# A helical minibinder against an ArsR-family regulator

The target was an ArsR-family transcriptional regulator from an unclassified Geomicrobium, possibly a single domain of it: MNPTAVFKALADDTRRQMIEMLRERNHSAGEFAAVFNMSKPSITNHLNILHGANLVYREKKGQYVIYSLNMTLLQEAMLWLQKMSKGDEQ

The starting binder had 94 residues: MAKAVKKFKKVLKEEGFSKKLQKKLVKIFKEAAKKVKAAGKNDLKSRLYLIAGYGKAKDALENAPEKVTKKQKKKTLSKGVKIMLDLIEEVKAQ

Predicted complex (target, then binder):
């Protein structure tokens, strides 16, 4: 896990909301664009940042590209913060 | 929430940061705490707000116009995260 990339990717409110949506189910870029009332290039930029941090997977299913959450990496980031908070005297 | 902010202010005083840096870090902490309180029992939202607040505080310490040692940064962030994790659990228990 790259902590800097993960924390930077999750600094943006839109990207955090995208993570919440992906927790519920997988989505396409078009679905995100409709929900946030944003252009597809703007949505794609956000998805690229999440993908670069390994927070999402993308997969072509037939004619669609579907994004899914990397819950394992998100859980690793949360655990890292919890461990740091418990007395990081080492 | 008022107790959490007071605890964090004490941490900042003990580290000896300038008043300007202390105000900036308190603002970041208060904003995250407000969002955590608003998230209530929603664990994912609360932890995402913790992550965002951590990142902002880290950036503020690294870009401060005064010298901040690695030890000061680590202690400040560690204690700030602990206080916020305690707040998350308190809010969820309500």

The site was helical. Target Phe7, Leu10, Ile19, Leu74, Met78, Trp80, Leu81 and Met84 formed a hydrophobic surface, bordered by charged Lys8, Asp13, Arg16, Glu20 and Arg23. The binder approached mainly through helices 3 and 4.

All structures and outcomes here were computed, and none was measured. Each design was compared with the template, the best binder up to that point. Residues belong to the binder unless assigned to the target.

## p.Leu48Phe

The verdict on p.Leu48Phe was greatly impaired predicted binding. In helix 3, Leu48 had nestled against target Leu10, Arg16, Ile19 and Glu20. Phenylalanine lost target Leu10, and neighbouring Leu44 and Lys45 stopped packing against target Glu20. The rigid ring probably fitted this recess poorly.

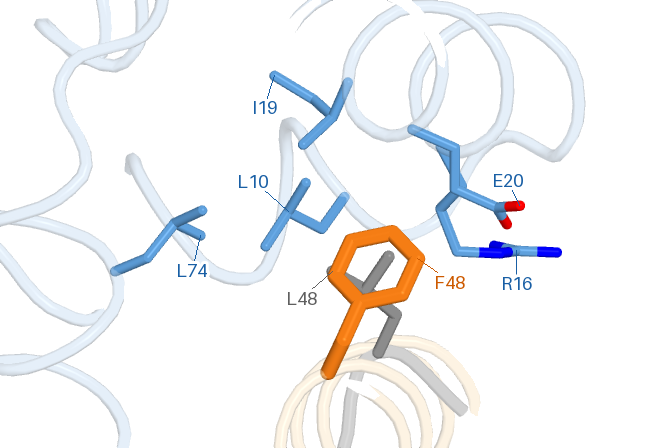
p.Leu48Phe beside target Leu10, Arg16, Ile19 and Glu20, with the old side chain gray, the new one orange and target residues blue. In every panel, a dashed line is a polar contact in that particular model; some don't hold up in repeat predictions, and the text doesn't count them.

## p.Lys45Met, p.Tyr54Arg, p.Lys74Leu and p.Leu85Ala

When these mutations were introduced, predicted binding weakened sharply, and no reliable pose emerged. Lys45 had formed a salt bridge with target Glu20, while Tyr54 had covered target Phe7, Trp80, Leu81 and Met84. Losing the bridge or placing a charge on that hydrophobic patch could each have been costly.

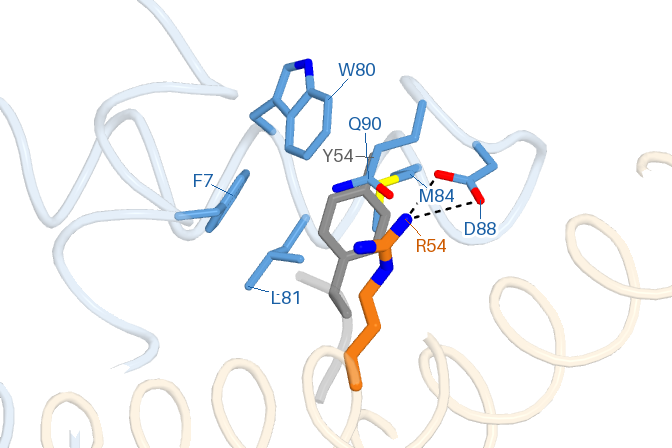
p.Tyr54Arg with target Phe7, Trp80, Leu81 and Met84.

## p.Lys35Arg, p.Leu48Met, p.Lys58Tyr and p.Lys74Ala

This combination gave a worse predicted binder. Met48 kept leucine's partners, and Arg35 in helix 2 gained a salt bridge to target Asp13. Positions 58 and 74 lost only marginal contacts, so the contacts did not explain the decline.

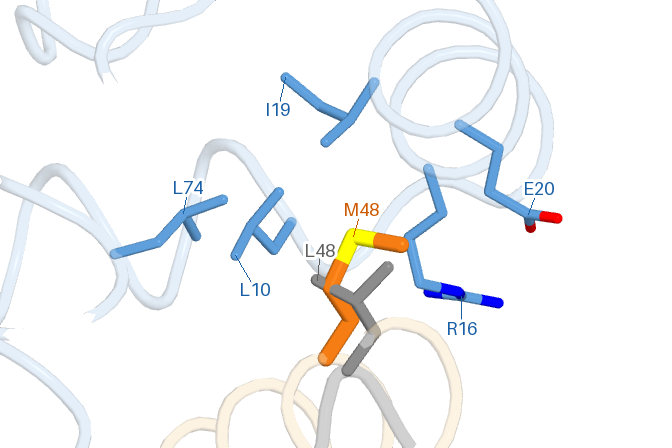
p.Leu48Met with target Leu10, Arg16, Ile19 and Glu20.

## p.Lys45His, p.Arg47Leu, p.Leu48Asp and p.Ala52Tyr

This variant was predicted to be severely impaired, and could not be placed with confidence. Asp48 would bring a carboxylate beside target Leu10, Ile19 and the like-charged Glu20. Tyr52 might also crowd target Arg16, against which alanine had rested.

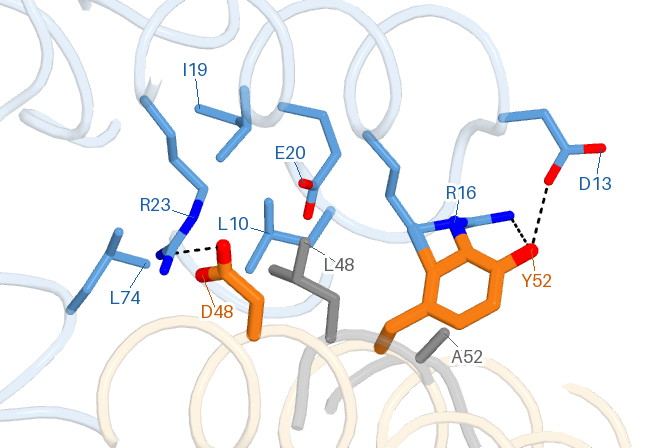
p.Leu48Asp and p.Ala52Tyr with target Leu10, Arg16, Ile19 and Glu20.

## p.Ile51Met

With p.Ile51Met, predicted binding improved. In helix 3, Ile51 had touched target Phe7, Leu10 and Met78; methionine kept these and added Leu74 and Leu81. Its longer, unbranched chain apparently followed the hydrophobic surface more closely. This design became the template.

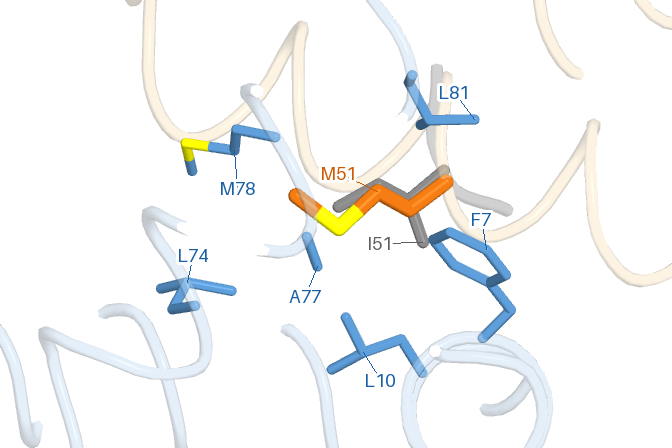
p.Ile51Met with target Phe7, Leu10, Leu74, Met78 and Leu81.

## p.Leu50Phe, p.Asp59Glu, p.Lys75Phe and p.Lys79Glu

These mutations made a poorer predicted binder. Phe50 retained leucine's contact with target Leu81 and added Met78, while the other positions stayed clear of the target. The extra packing did not translate into a gain, and the cause was unclear.

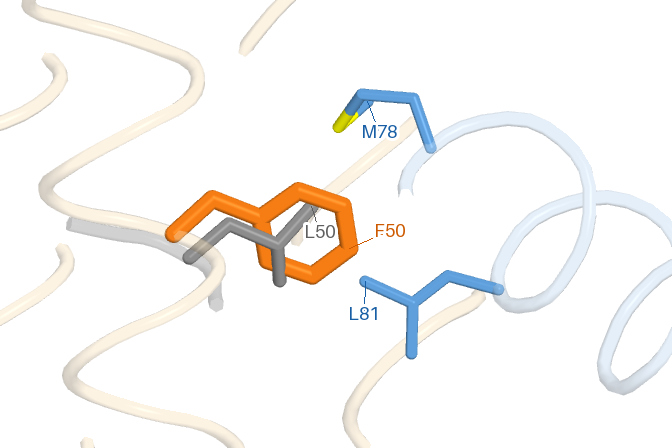
p.Leu50Phe with target Met78 and Leu81.

## p.Leu48His

The computed verdict on p.Leu48His was heavy impairment, with no dependable pose. Leucine had packed against target Leu10, Arg16 and Ile19. A polar ring was presumably a poor substitute in both shape and chemistry.

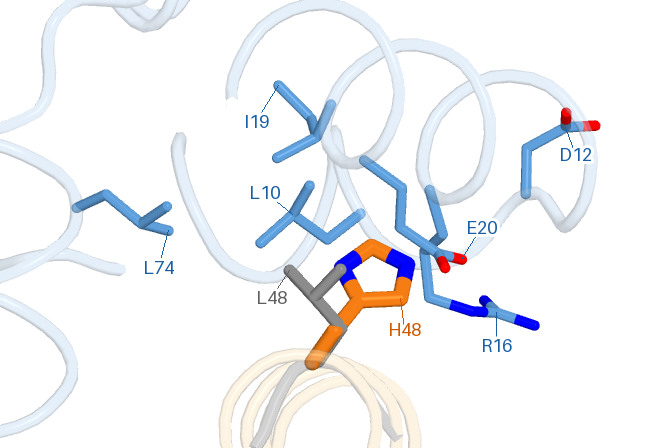
p.Leu48His, overlaid on the template's pose, with target Leu10, Arg16 and Ile19.

## p.Leu48Phe, p.Tyr49Phe, p.Leu50Phe and p.Val81Tyr

Once these were introduced, predicted binding fell steeply and the pose became uncertain. Phe48 had already fared badly alone. Tyrosine may also have been too large for position 81 in helix 4, where valine had fitted against target Leu81, Met84 and Ser85.

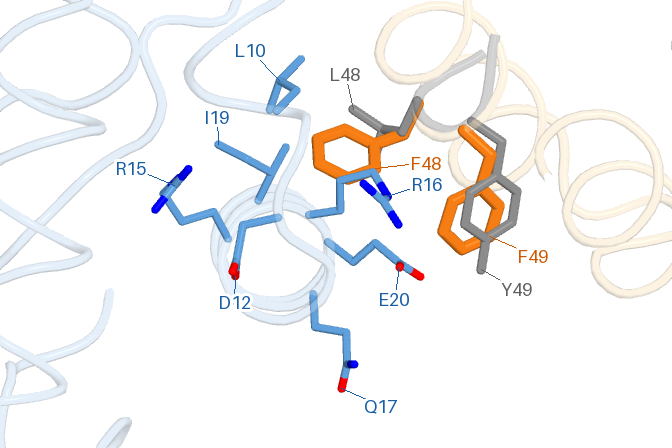
p.Leu48Phe and p.Tyr49Phe, overlaid on the template's pose, with target Leu10, Arg16, Ile19 and Glu20.

## p.Met1Pro, p.Ala2Ser, p.Met51Ile and p.Gly55Ala

This set brought little change in predicted binding. Ile51 reached only target Phe7 and Leu10, but Ala55 packed against Phe7, which glycine had merely grazed. The added methyl may have offset the loss, although it was not tested alone. The template was kept.

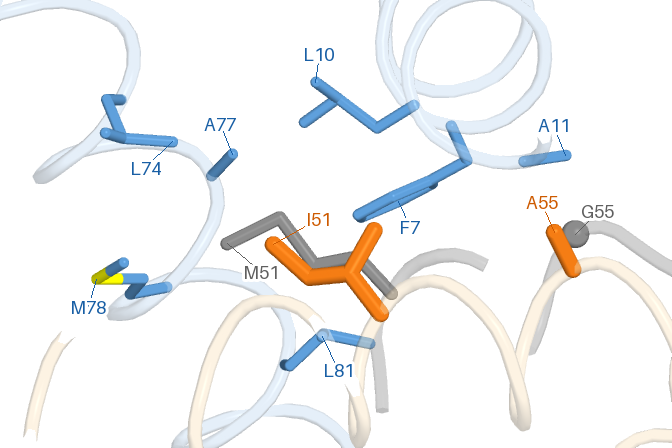
p.Met51Ile and p.Gly55Ala with target Phe7, Leu10, Ala11 and Met78.

## p.Phe17Leu, p.Arg47Ala, p.Gly53Phe and p.Lys58Leu

The predicted verdict on this variant was an improved binder. In helix 3, Lys58 had only brushed target Thr4; leucine packed against both Thr4 and Lys8, plausibly helped by removing a positive charge near that target lysine. Ala47 largely relinquished target Met78, which Leu50 picked up, and Met51 gained target Ala77. Leu17 and Phe53 made no lasting target contact. No single mutation could be credited, and all four passed into the new template.

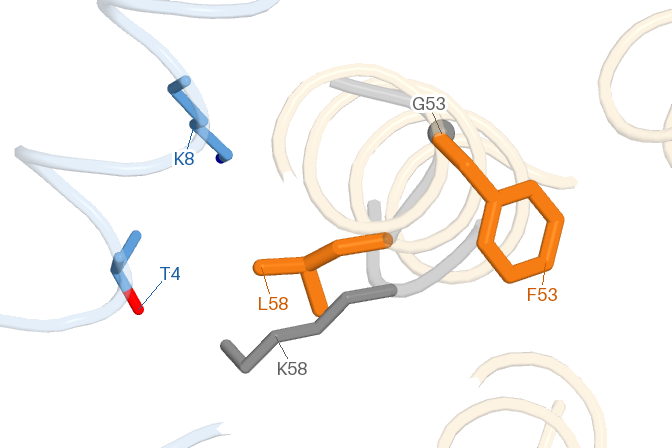
p.Lys58Leu and p.Gly53Phe with target Thr4 and Lys8.

## p.Lys35Glu, p.Lys45Glu, p.Tyr54Val and p.Leu85Phe

With these in place, predicted binding weakened. The charge reversals removed salt bridges to target Asp13 and Glu20, leaving Glu45 beside a like charge. Val54 no longer reached target Trp80 or Met84. Phe85 added target Met78 and Leu81, apparently too little to compensate.

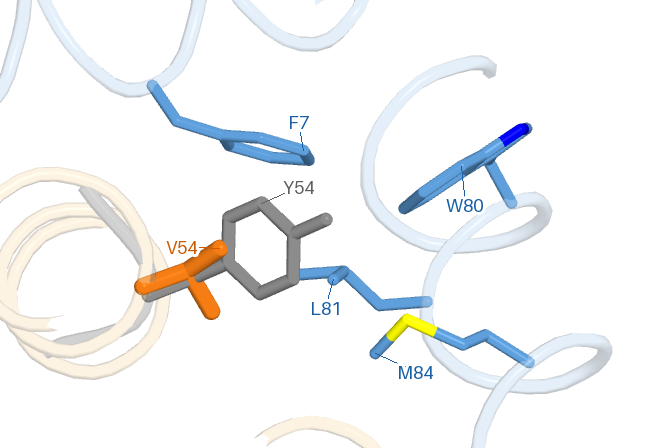
p.Tyr54Val with target Phe7, Trp80, Leu81 and Met84.

## p.Leu44Tyr

p.Leu44Tyr made a worse predicted binder. Tyrosine preserved this helix 3 position's packing against target Glu20 and Arg23, reached target Met71 and hydrogen-bonded to the backbone of target Ile19. These gains left the decline unexplained.

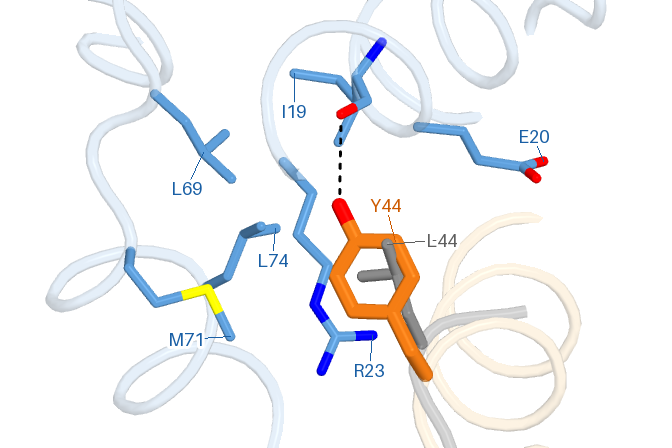
p.Leu44Tyr with target Ile19, Glu20, Arg23 and Met71.

## p.Gly55Pro

The p.Gly55Pro variant was predicted to be impaired. Proline packed against target Phe7 and Lys8, which glycine had skimmed, but the template's salt bridge from Glu62 to target Lys8 disappeared. Lacking a backbone NH, proline may have distorted helix 3.

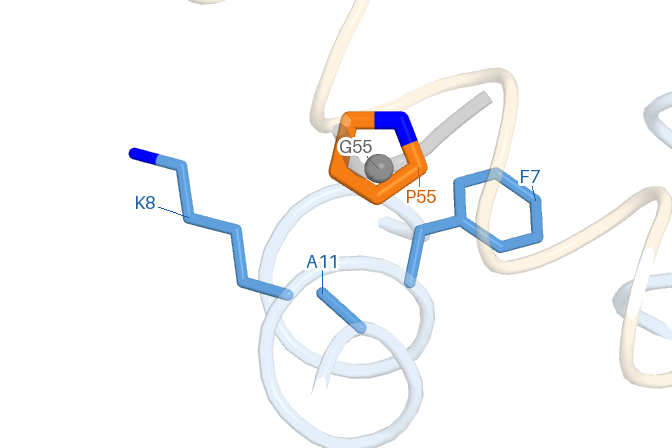
p.Gly55Pro with target Phe7, Lys8 and Ala11.

## p.Lys37Asn, p.Asn42Ser, p.Met51Ile and p.Leu58Ser

When these were introduced, predicted binding declined. Ile51 lost target Leu74 and Ala77, Ser58 let go of target Thr4 and Lys8, and the Glu62 salt bridge vanished. Positions 37 and 42 made no steady target contact.

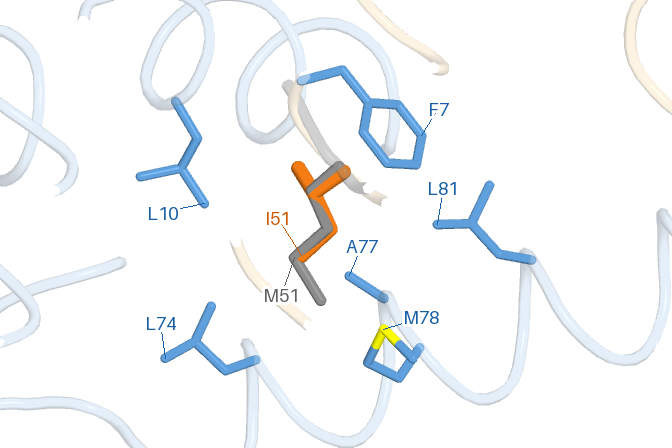
p.Met51Ile with target Phe7, Leu10, Leu74, Ala77 and Met78.

## p.Leu12Val, p.Glu14Lys, p.Met51Ile and p.Leu58Ser

This design was also a worse predicted binder. The helix 1 mutations lay away from the target, and the losses at positions 51, 58 and 62 recurred. The repetition implicated the shared pair of mutations without separating them.

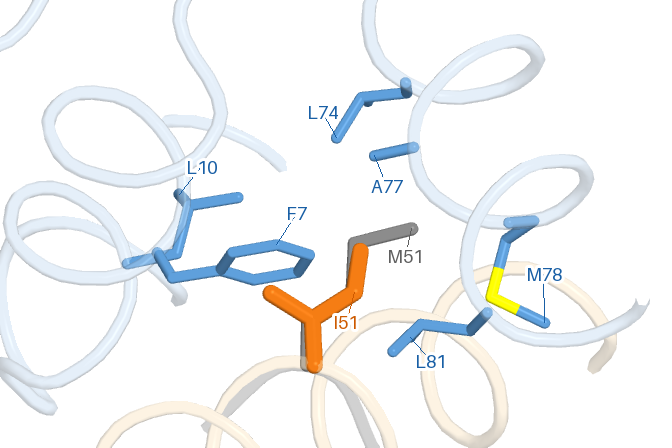
p.Met51Ile amid target Phe7, Leu10, Leu74, Ala77 and Met78.

## p.Ser78Lys

The computed verdict on p.Ser78Lys was a roughly equivalent binder. In helix 4, serine had hydrogen-bonded to the backbone of target Met84 and Ser85. Lysine instead lay against these residues and target Gly87, seemingly an even trade. The template retained serine.

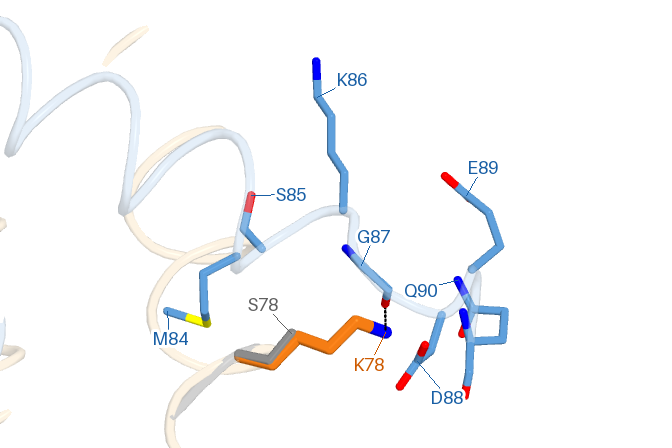
p.Ser78Lys with target Met84, Ser85 and Gly87.

## p.Leu44Val

With p.Leu44Val, predicted binding weakened. The shorter side chain kept target Arg23 but lost Glu20, and Leu48 slipped off target Arg16, although Lys56 gained a salt bridge to target Asp13. Since tyrosine had also fared worse, leucine's size and shape seemed the closer fit.

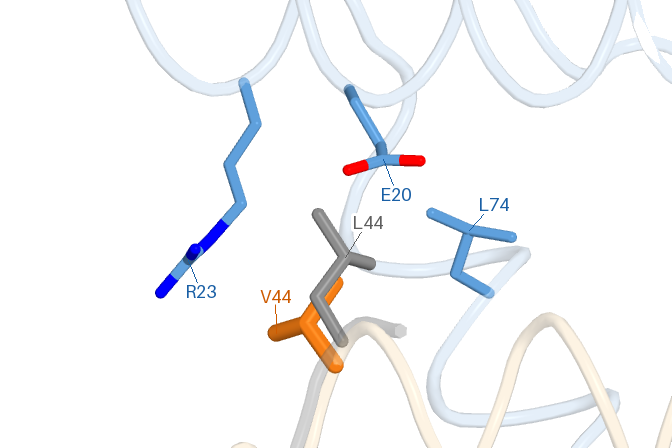
p.Leu44Val with target Glu20, Arg23 and Leu74.

## p.Tyr49Phe, p.Gly55Leu, p.Lys56Glu and p.Leu77Ala

These mutations gave a far worse predicted binder. Leu55 packed against target Phe7 and Lys8, but Met51 lost target Leu10 and Leu74 while gaining Leu81, suggesting that the added bulk shifted the helix. Glu56 abandoned lysine's contact with target Ala11, and Lys35 lost its bridge to target Asp13. The individual contributions remained unresolved.

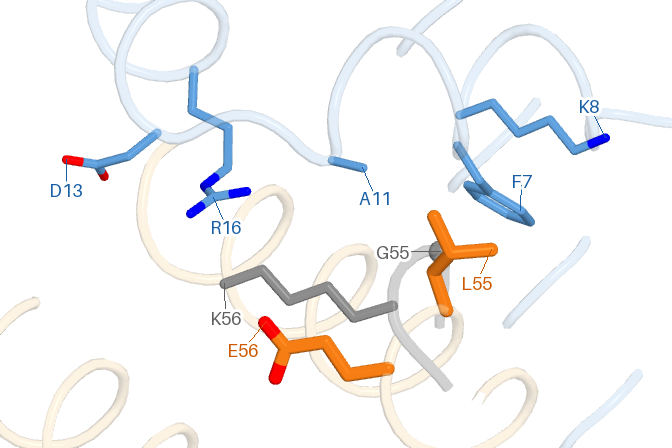
p.Gly55Leu and p.Lys56Glu with target Phe7, Lys8, Ala11, Asp13 and Arg16.

## The final template

The best design carried p.Phe17Leu, p.Arg47Ala, p.Ile51Met, p.Gly53Phe and p.Lys58Leu. It had a confidently modelled interface and was predicted to bind far better than the starting binder.

Its sequence was: MAKAVKKFKKVLKEEGLSKKLQKKLVKIFKEAAKKVKAAGKNDLKSALYLMAFYGKALDALENAPEKVTKKQKKKTLSKGVKIMLDLIEEVKAQ

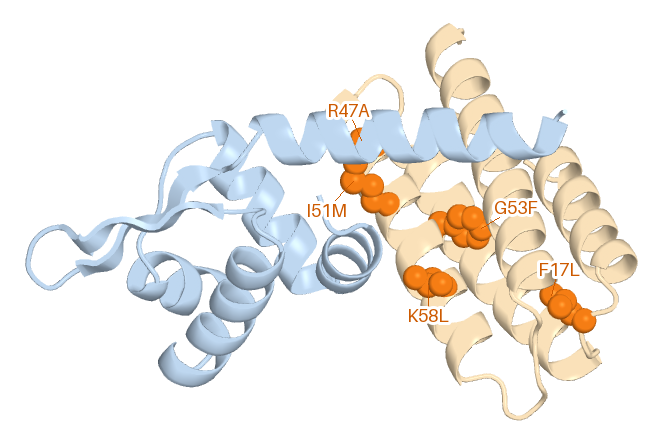
The final complex, with the target pale blue, the binder pale orange and side chains differing from the start as orange spheres.

## What the target wanted

The predictions favored a hydrophobic face on helix 3: leucine at 48 against target Leu10 and Ile19, flexible methionine at 51 reaching target Leu74 and Met78, and tyrosine at 54 over target Phe7, Trp80 and Met84. Leucines at 44 and 58 flanked this core, and Leu50 and Val81 covered target Leu81. The evidence for positions 50, 54, 58 and 81 came only from combined mutations.

At the rim, the favored model paired Lys35, Lys45 and Glu62 with target Asp13, Glu20 and Lys8, respectively. Position 78 accepted serine or lysine.

The predictions argued against rings at 48, tyrosine or valine at 44 and proline at 55. Less directly, they disfavored charge in the hydrophobic core, bulk at 55 and reversed charges at 35 and 45. Added contacts alone were no assurance of better predicted binding.